# Side-chain substitutions in a minibinder against a DUF7344 protein

The target was a DUF7344 domain-containing protein from Natronorubrum, possibly represented here by a single domain. Its site was mostly helical, combining nonpolar residues with several arginines.

Target sequence: MPDTGMISHDEDELLETAVVVLSHPWRRFFARYATRYRSGTFLVDEFATALTDRVVGPLDLTDVQTKLRHVHLPKLADAGLLEYDLVAERISPNYELLDGALDSLRLTVEEIQHERADSEWMGID

Starting 66-residue minibinder: SPPTSREEIDFIFELLDIVDEMRENGITEETQRKLKTAVDNFVSKHGEAAKSFANAAASKALALLQ

Predicted structure:
Amino acid sequence: MPDTGMISHDEDELLETAVVVLSHPWRRFFARYATRYRSGTFLVDEFATALTDRVVGPLDLTDVQTKLRHVHLPKLADAGLLEYDLVAERISPNYELLDGALDSLRLTVEEIQHERADSEWMGID
Amino acid sequence: SPPTSREEIDFIFELLDIVDEMRENGITEETQRKLKTAVDNFVSKHGEAAKSFANAAASKALALLQ
């Protein structure tokens, strides 16, 4: 049987990136928004409006915009998942890295799935 | 039919949204029903072979409550 265990340092980095996405519902919504339409760049305020309508609520739009600019966009940018143009106020997702990070999440669940199956094998007579 | 990778990711995010609701509102009968319904719907749509993935995803999501 060939060795199919392709474990690389890049996979560990992708998992750490997926943790950034998973750790907050607004960053999870970013991942859905960016990858569903794949429209290239979009305005911060367009994204903030969509986030407010779908996740938070319209009464909090100003708070959403503030936290996006000061907390969530910087965290996503630090992870390499987007670039933010301060002058144009445009978000440019890194689709390749984002797709890889989401796939790492799925593969992590598959690892847990495999581990649970192995544990069950040990217990049965 | 088996789930696509996109369907698996969407399911995981659905579970995490429910866990966030549990974190804010407590583990209530309503949030527990939402979790069970999400798992049951995924298994119903994708077949019994998907149950192992669904249970693993739910286990991981619930672990985030600590």
């Amino acid at each position: 049987m060939p060795d199919t265990g392709m474990i690389s340092h890049d996979e560990d980095e992708l998992l750490e990136t997926a943790v950034v996405v998973l750790s907050h519902p607004w960053r999870r919504f970013f991942a859905r928004y960016a990858t569903r339409y794949r429209s290239g760049t979009f305005l911060v305020d367009e994204f903030a409006t969509a986030l407010t309508d779908r996740v938070v609520g319209p009464l909090d739009l100003t708070d959403v915009q503030t936290k996006l600019r000061h907390v969530h966009l910087p965290k996503l940018a630090d992870a390499g998942l987007l670039e933010y143009d301060l002058v144009a106020e445009r978000i440019s997702p890194n689709y390749e890295l984002l797709d890889g990070a989401l796939d790492s999440l799925r593969l992590t669940v598959e690892e847990i799935q495999h581990e649970r199956a192995d544990s069950e094998w040990m217990g049965i007579d | 039919s088996p789930p696509t990778s996109r369907e698996e990711i969407d399911f995981i995010f659905e579970l995490l949204d429910i866990v966030d609701e549990m974190r804010e509102n407590g583990i209530t009968e309503e949030t527990q029903r939402k979790l069970k319904t999400a798992v049951d719907n995924f298994v119903s749509k994708h077949g019994e072979a998907a149950k192992s993935f669904a249970n693993a995803a739910a286990s991981k999501a619930l672990a985030l409550l600590q």

All structures here were computed, and the outcomes reflect predictions about the interface, not measurements of affinity.

The starting binder met the target with two helices. On helix 1, I9, I12, F13 and L16 provided nonpolar packing, while E8, D17 and D20 formed salt bridges to target arginines. On helix 3, F53, A56, A57 and K60 covered the area around target V109 and I112.

Each variant was made from, and compared with, the best design so far, called the template. Substitutions always refer to the binder.

## 1. D20F

D20F, on helix 1, was predicted to impair binding. The aspartate had rested against target P25 and formed a salt bridge with R28. Phenylalanine lay against target S23 and R28 but could not pair charges with the arginine. Binder S5 also lost its hydrogen bond to target R106, and binder F13 its contact with target L105. The new packing apparently did not repay these losses.

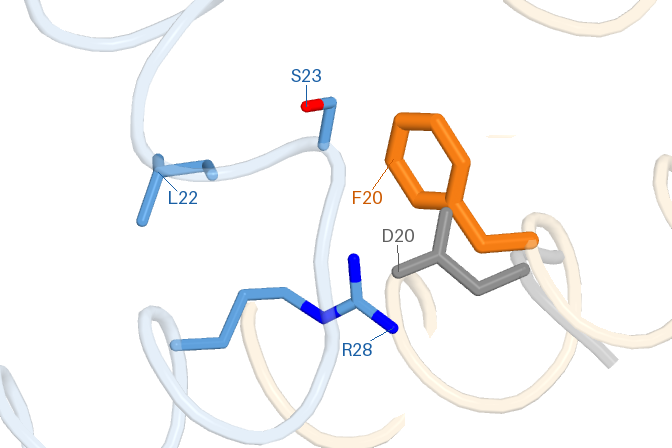
D20F near target L22, S23 and R28, with the old binder laid onto the new pose (old side chain gray, new one orange, target residues blue). Throughout, dashed lines are the polar contacts of just the one model drawn; the text counts only contacts that most of the models share.

## 2. A56F

Computed binding went down with A56F, on helix 3. Alanine had touched target I112 and Q113, and phenylalanine reached V109 and R116 as well. However, binder F53 lost contact with target R106, and binder K60 with target I112. The ring may have gained its contacts at its neighbours' expense.

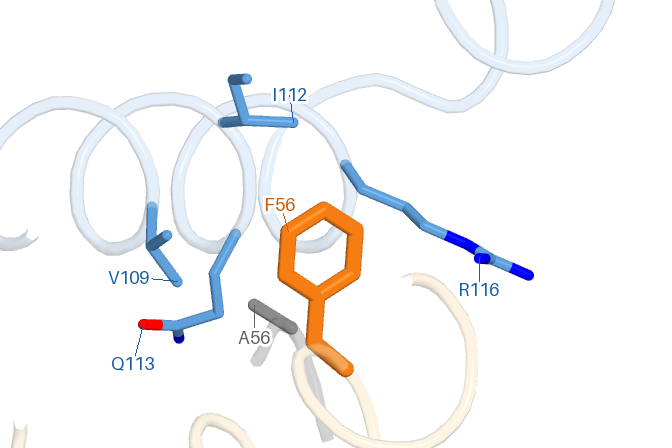
A56F among target V109, I112, Q113 and R116.

## 3. F53Q

F53Q was expected to reduce affinity. This helix 3 ring had lain across target R106, V109 and E110, whereas glutamine only grazed V109 and Q113. Binder L35, V39 and N55 picked up contacts with target W121, but helix 1 lost its S5 contacts with target R106 and its F13 contact with target L105. A flexible polar side chain was probably a poor replacement for a broad nonpolar face.

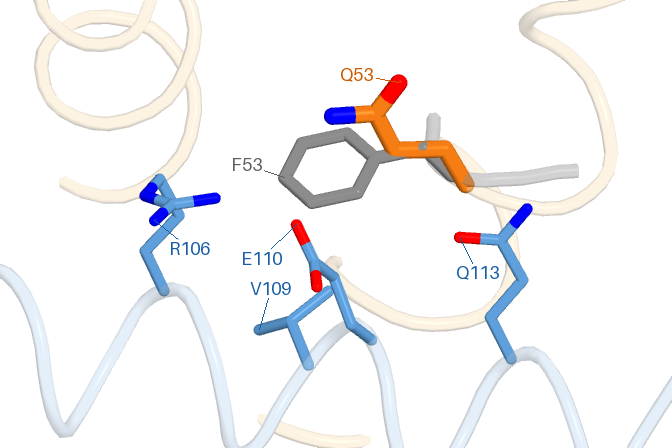
F53Q beside target R106, V109, E110 and Q113.

## 4. S5K+D10E+D20Y

Together, S5K+D10E+D20Y were predicted to improve binding, and this helix 1 variant replaced the starting design as the template. Binder D10 had scarcely reached target R32 and R36; glutamate, one methylene longer, lay against R32 and formed a salt bridge with it. Tyrosine at position 20 gave up the bridge to target R28 and settled against H24 and P25. Lysine at position 5 still touched target R106, but exchanged a hydrogen bond for a close approach of like charges.

Binder I9 also gained contact with target R106, and binder F53 with target Q113. Because the substitutions came together, the gain could not be assigned to any one of them.

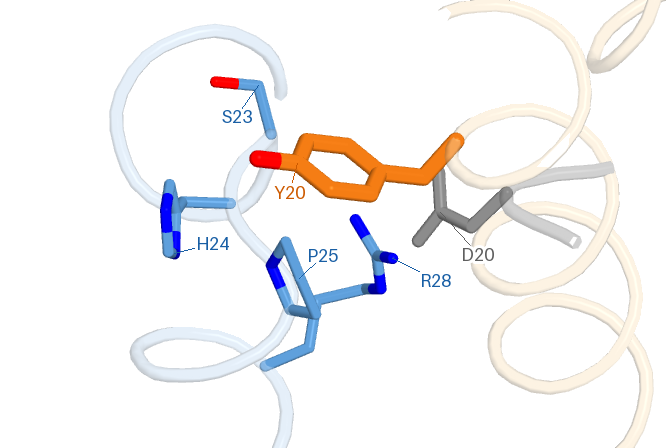
D20Y with target S23, H24, P25 and R28.

## 5. E10S

With E10S, computed binding went down sharply. Glutamate had supplied both packing and a salt bridge at target R32, while serine made no lasting contact with the target. This single substitution suggested that reach, negative charge or both mattered at this point on helix 1.

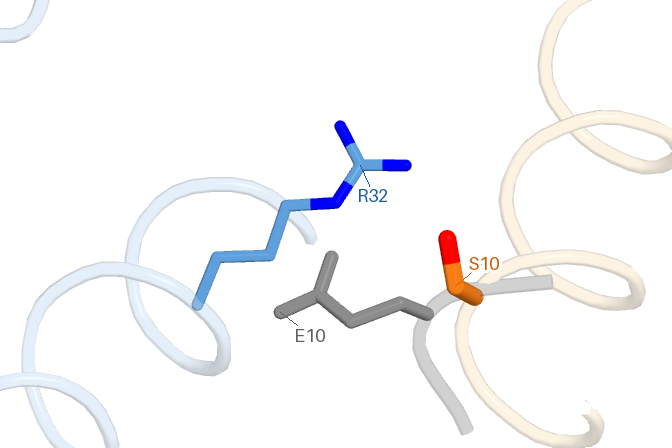
E10S opposite target R32.

## 6. A57I

A57I was predicted to impair binding severely. The alanine's methyl group, on helix 3, had sat against target V109. The variant could not be placed reliably on the target, so its contacts could not be interpreted. One plausible explanation was that a branched side chain needed more room than the interface offered.

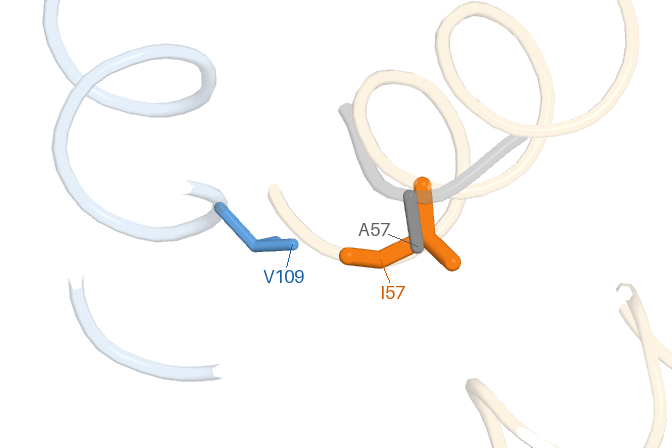
A57I and target V109.

## 7. N55E

Computed binding went up with N55E, which was carried forward. At this helix 3 position, a backbone hydrogen bond with target R116 gave way to a salt bridge with the same residue. Glutamate's longer, negatively charged side chain probably made a better partner for the positive arginine.

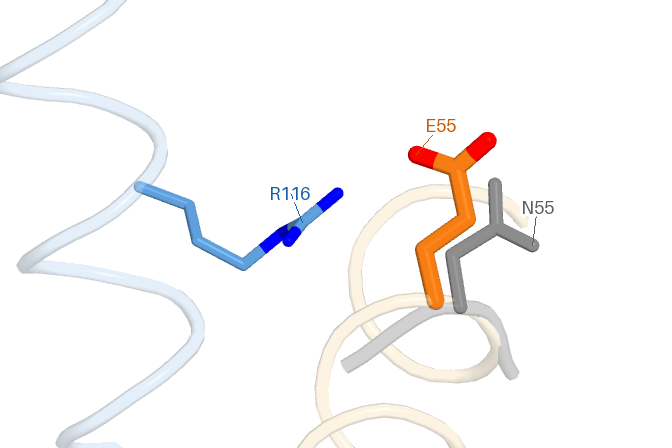
N55E next to target R116.

## 8. A57F

A57F was expected to reduce affinity greatly. Where alanine had fitted against target V109, phenylalanine left the binder without a dependable modelled position. Both a branched and an aromatic replacement had now fared badly, supporting the inference that helix 3 needed a small residue here.

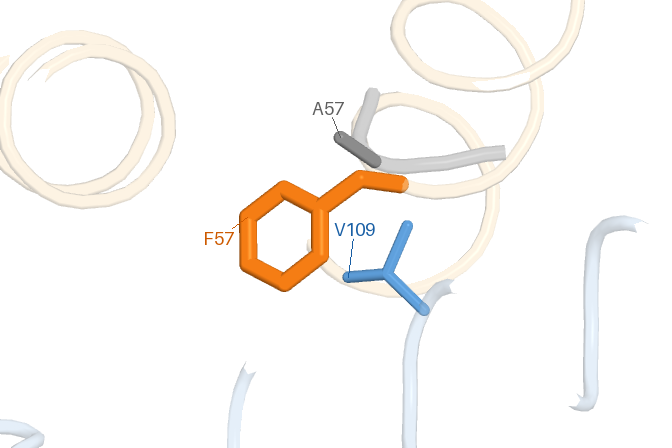
A57F near target V109, with the variant laid onto the template's pose.

## 9. K5E

K5E, on helix 1, was predicted to impair binding. Glutamate kept lysine's packing against target R106 and turned the like-charge pairing into a salt bridge. Yet it also came close to the negative target D103, and binder L16 lost a backbone hydrogen bond with target R28. These costs may have outweighed the bridge, a reminder to examine every neighbour before reversing a charge.

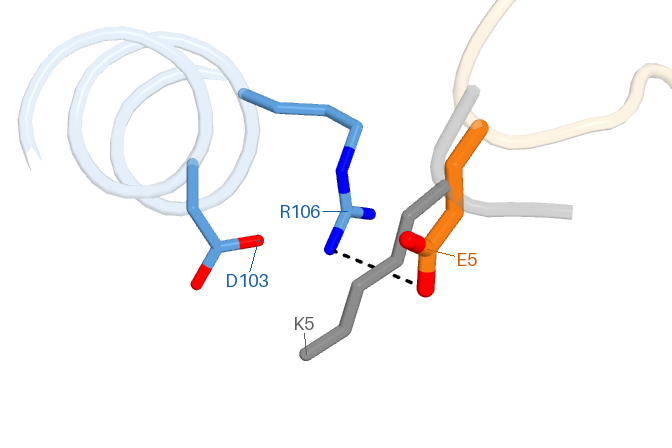
K5E with target D103 and R106.

## 10. E10G

Computed binding went down steeply with E10G. The salt bridge to target R32 disappeared, glycine made no consistent contact in its place, and binder R6 lost its hydrogen bond to target T35. Glycine can also destabilize helices, but the similar result with serine pointed to the missing R32 interaction as a shared cause.

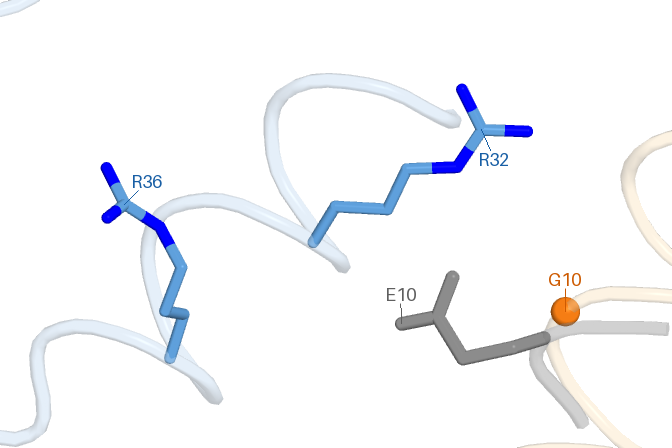
E10G opposite target R32 and R36.

## 11. D17Q+S52Y+A56Y

The combination D17Q+S52Y+A56Y was expected to reduce affinity substantially. On helix 1, D17 had bridged to target R28 and R32; glutamine touched S23 instead. On helix 3, Y52 lost serine's hydrogen bond to target Q113 and found no stable partner. Y56 merely brushed target E111, I112 and H114, where alanine had nestled against I112 and Q113.

The whole binder sat differently on the target. Lost charge pairing and added bulk could both have contributed, but their effects could not be separated.

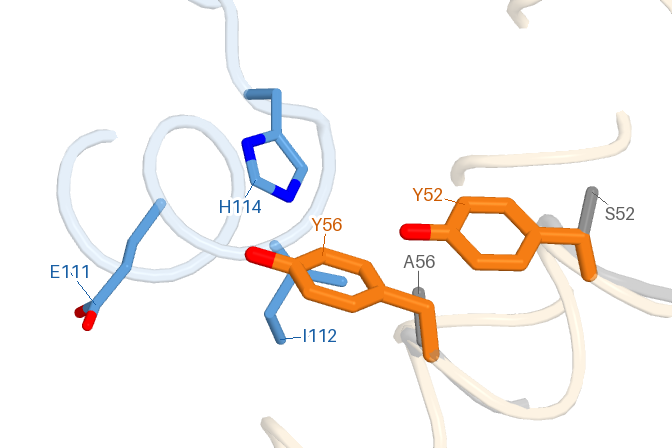
S52Y+A56Y with target E111, I112 and H114, the old binder laid onto the new pose.

## 12. F13M

F13M left computed binding about the same, and the template kept phenylalanine. The helix 1 ring had touched target L22, R28, A31, R32, L102 and L105. Methionine retained L22, R28 and R32, while binder K60 gained contact with target V109. A flexible nonpolar side chain apparently preserved enough of the packing.

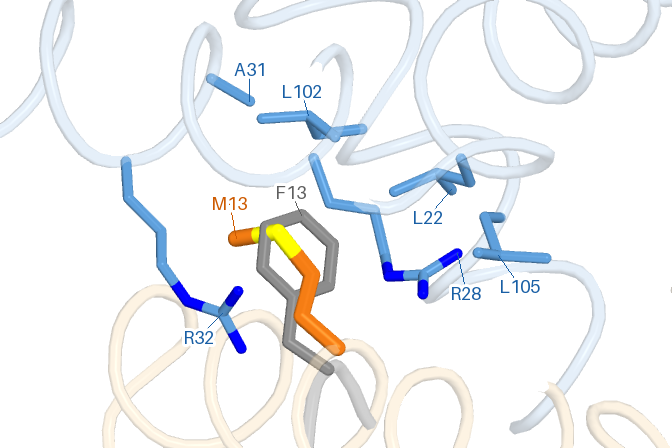
F13M among target L22, R28, A31, R32, L102 and L105.

## 13. E10W+L16E+E55Q

E10W+L16E+E55Q was predicted to impair binding greatly. In the template, E10 on helix 1 and E55 on helix 3 had bridged to target R32 and R116, respectively, while binder L16 had met target R28 through packing and a backbone hydrogen bond. The variant yielded no trustworthy arrangement on the target. Removing the bridging carboxylates and putting a charge at a nonpolar position were plausible causes, though none was isolated.

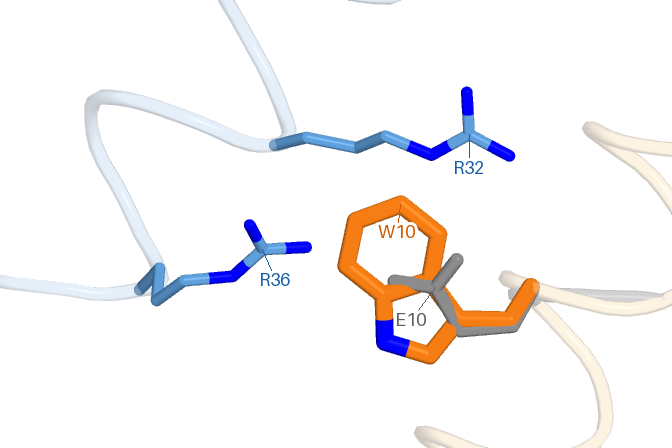
E10W near target R32 and R36, with the variant laid onto the template's pose.

## 14. K60F

K60F was expected to enhance affinity and became part of the template. Lysine, on helix 3, had touched target T108 and I112. Phenylalanine kept both and extended to L105 and V109, so this largely nonpolar patch seemed to suit an uncharged ring. Binder R6 also gained a hydrogen bond to the backbone of target R32.

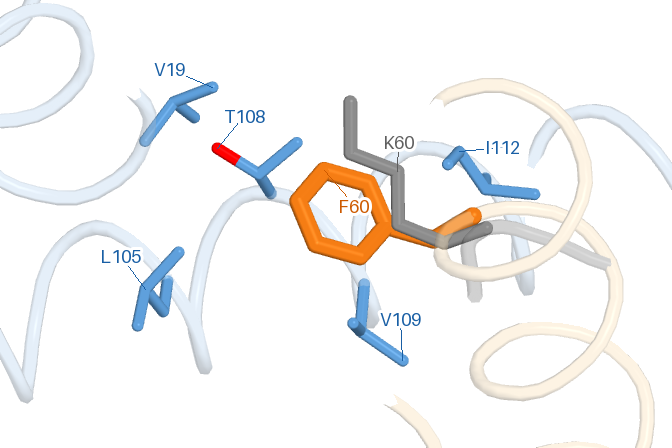
K60F with target V19, L105, T108, V109 and I112.

## 15. E8Q

Predicted binding was essentially unchanged by E8Q, which was not retained. On helix 1, glutamine still lay against target R106, but lost both the salt bridge to it and the like-charge approach to target E110. The lost attraction and the relieved repulsion may have roughly cancelled.

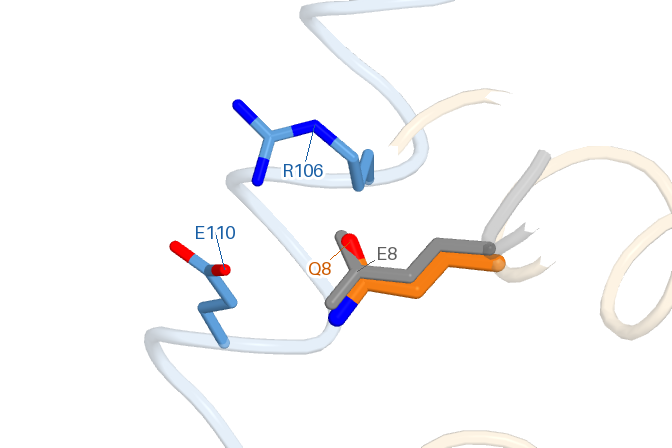
E8Q beside target R106 and E110.

## 16. N25K

N25K made little difference to computed binding, and the template stayed as it was. Neither asparagine nor lysine at this helix 1 position made sustained contact with the target, consistent with the neutral result.

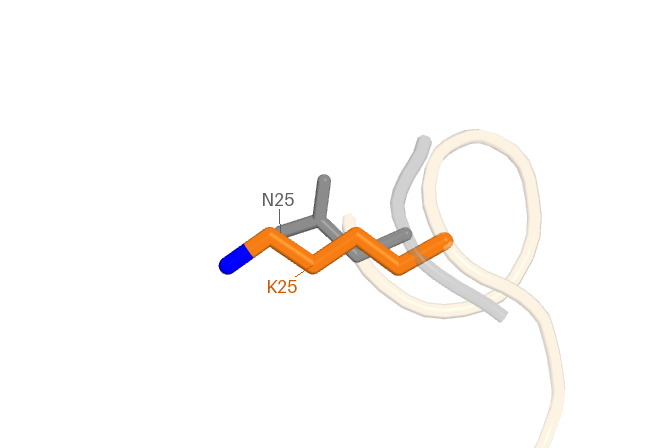
N25K, with no target residue close enough to be drawn.

## The final design and what the predictions favor

The best design was variant 14, carrying S5K+D10E+D20Y+N55E+K60F. Its predicted binding was far better than the starting design's, and its interface was modelled with confidence.

Final sequence: SPPTKREEIEFIFELLDIVYEMRENGITEETQRKLKTAVDNFVSKHGEAAKSFAEAAASFALALLQ

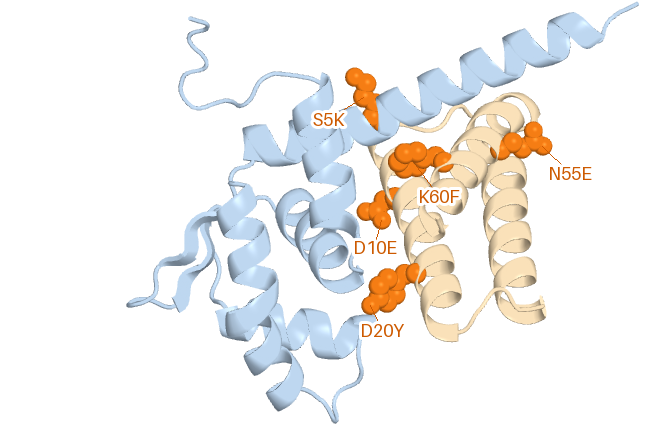
The final complex, with the target pale blue, the binder pale orange and the side chains changed from the start as orange spheres.

The predictions favored acidic side chains within reach of the target's arginines. The clearest cases were binder E10 at target R32 and binder E55 at target R116. Binder D17 bridged to target R28 and R32, although it was never changed alone.

They also favored aromatic rings at binder positions 53 and 60, around target V109, and a sizeable nonpolar residue at 13, where methionine served about as well as phenylalanine. Binder I9, I12 and L16 supplied further packing. Binder Y20 lay against target H24 and P25 and hydrogen-bonded to H24 in the final model, but its separate contribution remained unknown. Glutamine at binder position 8 and lysine at 25 were tolerated.

The predictions argued against serine or glycine at binder position 10, phenylalanine at 20, glutamine at 53, and glutamate at 5, near target D103. Bulk helped only where there appeared to be room for it: a ring was favored at position 60, but alanine at 56 and especially at 57.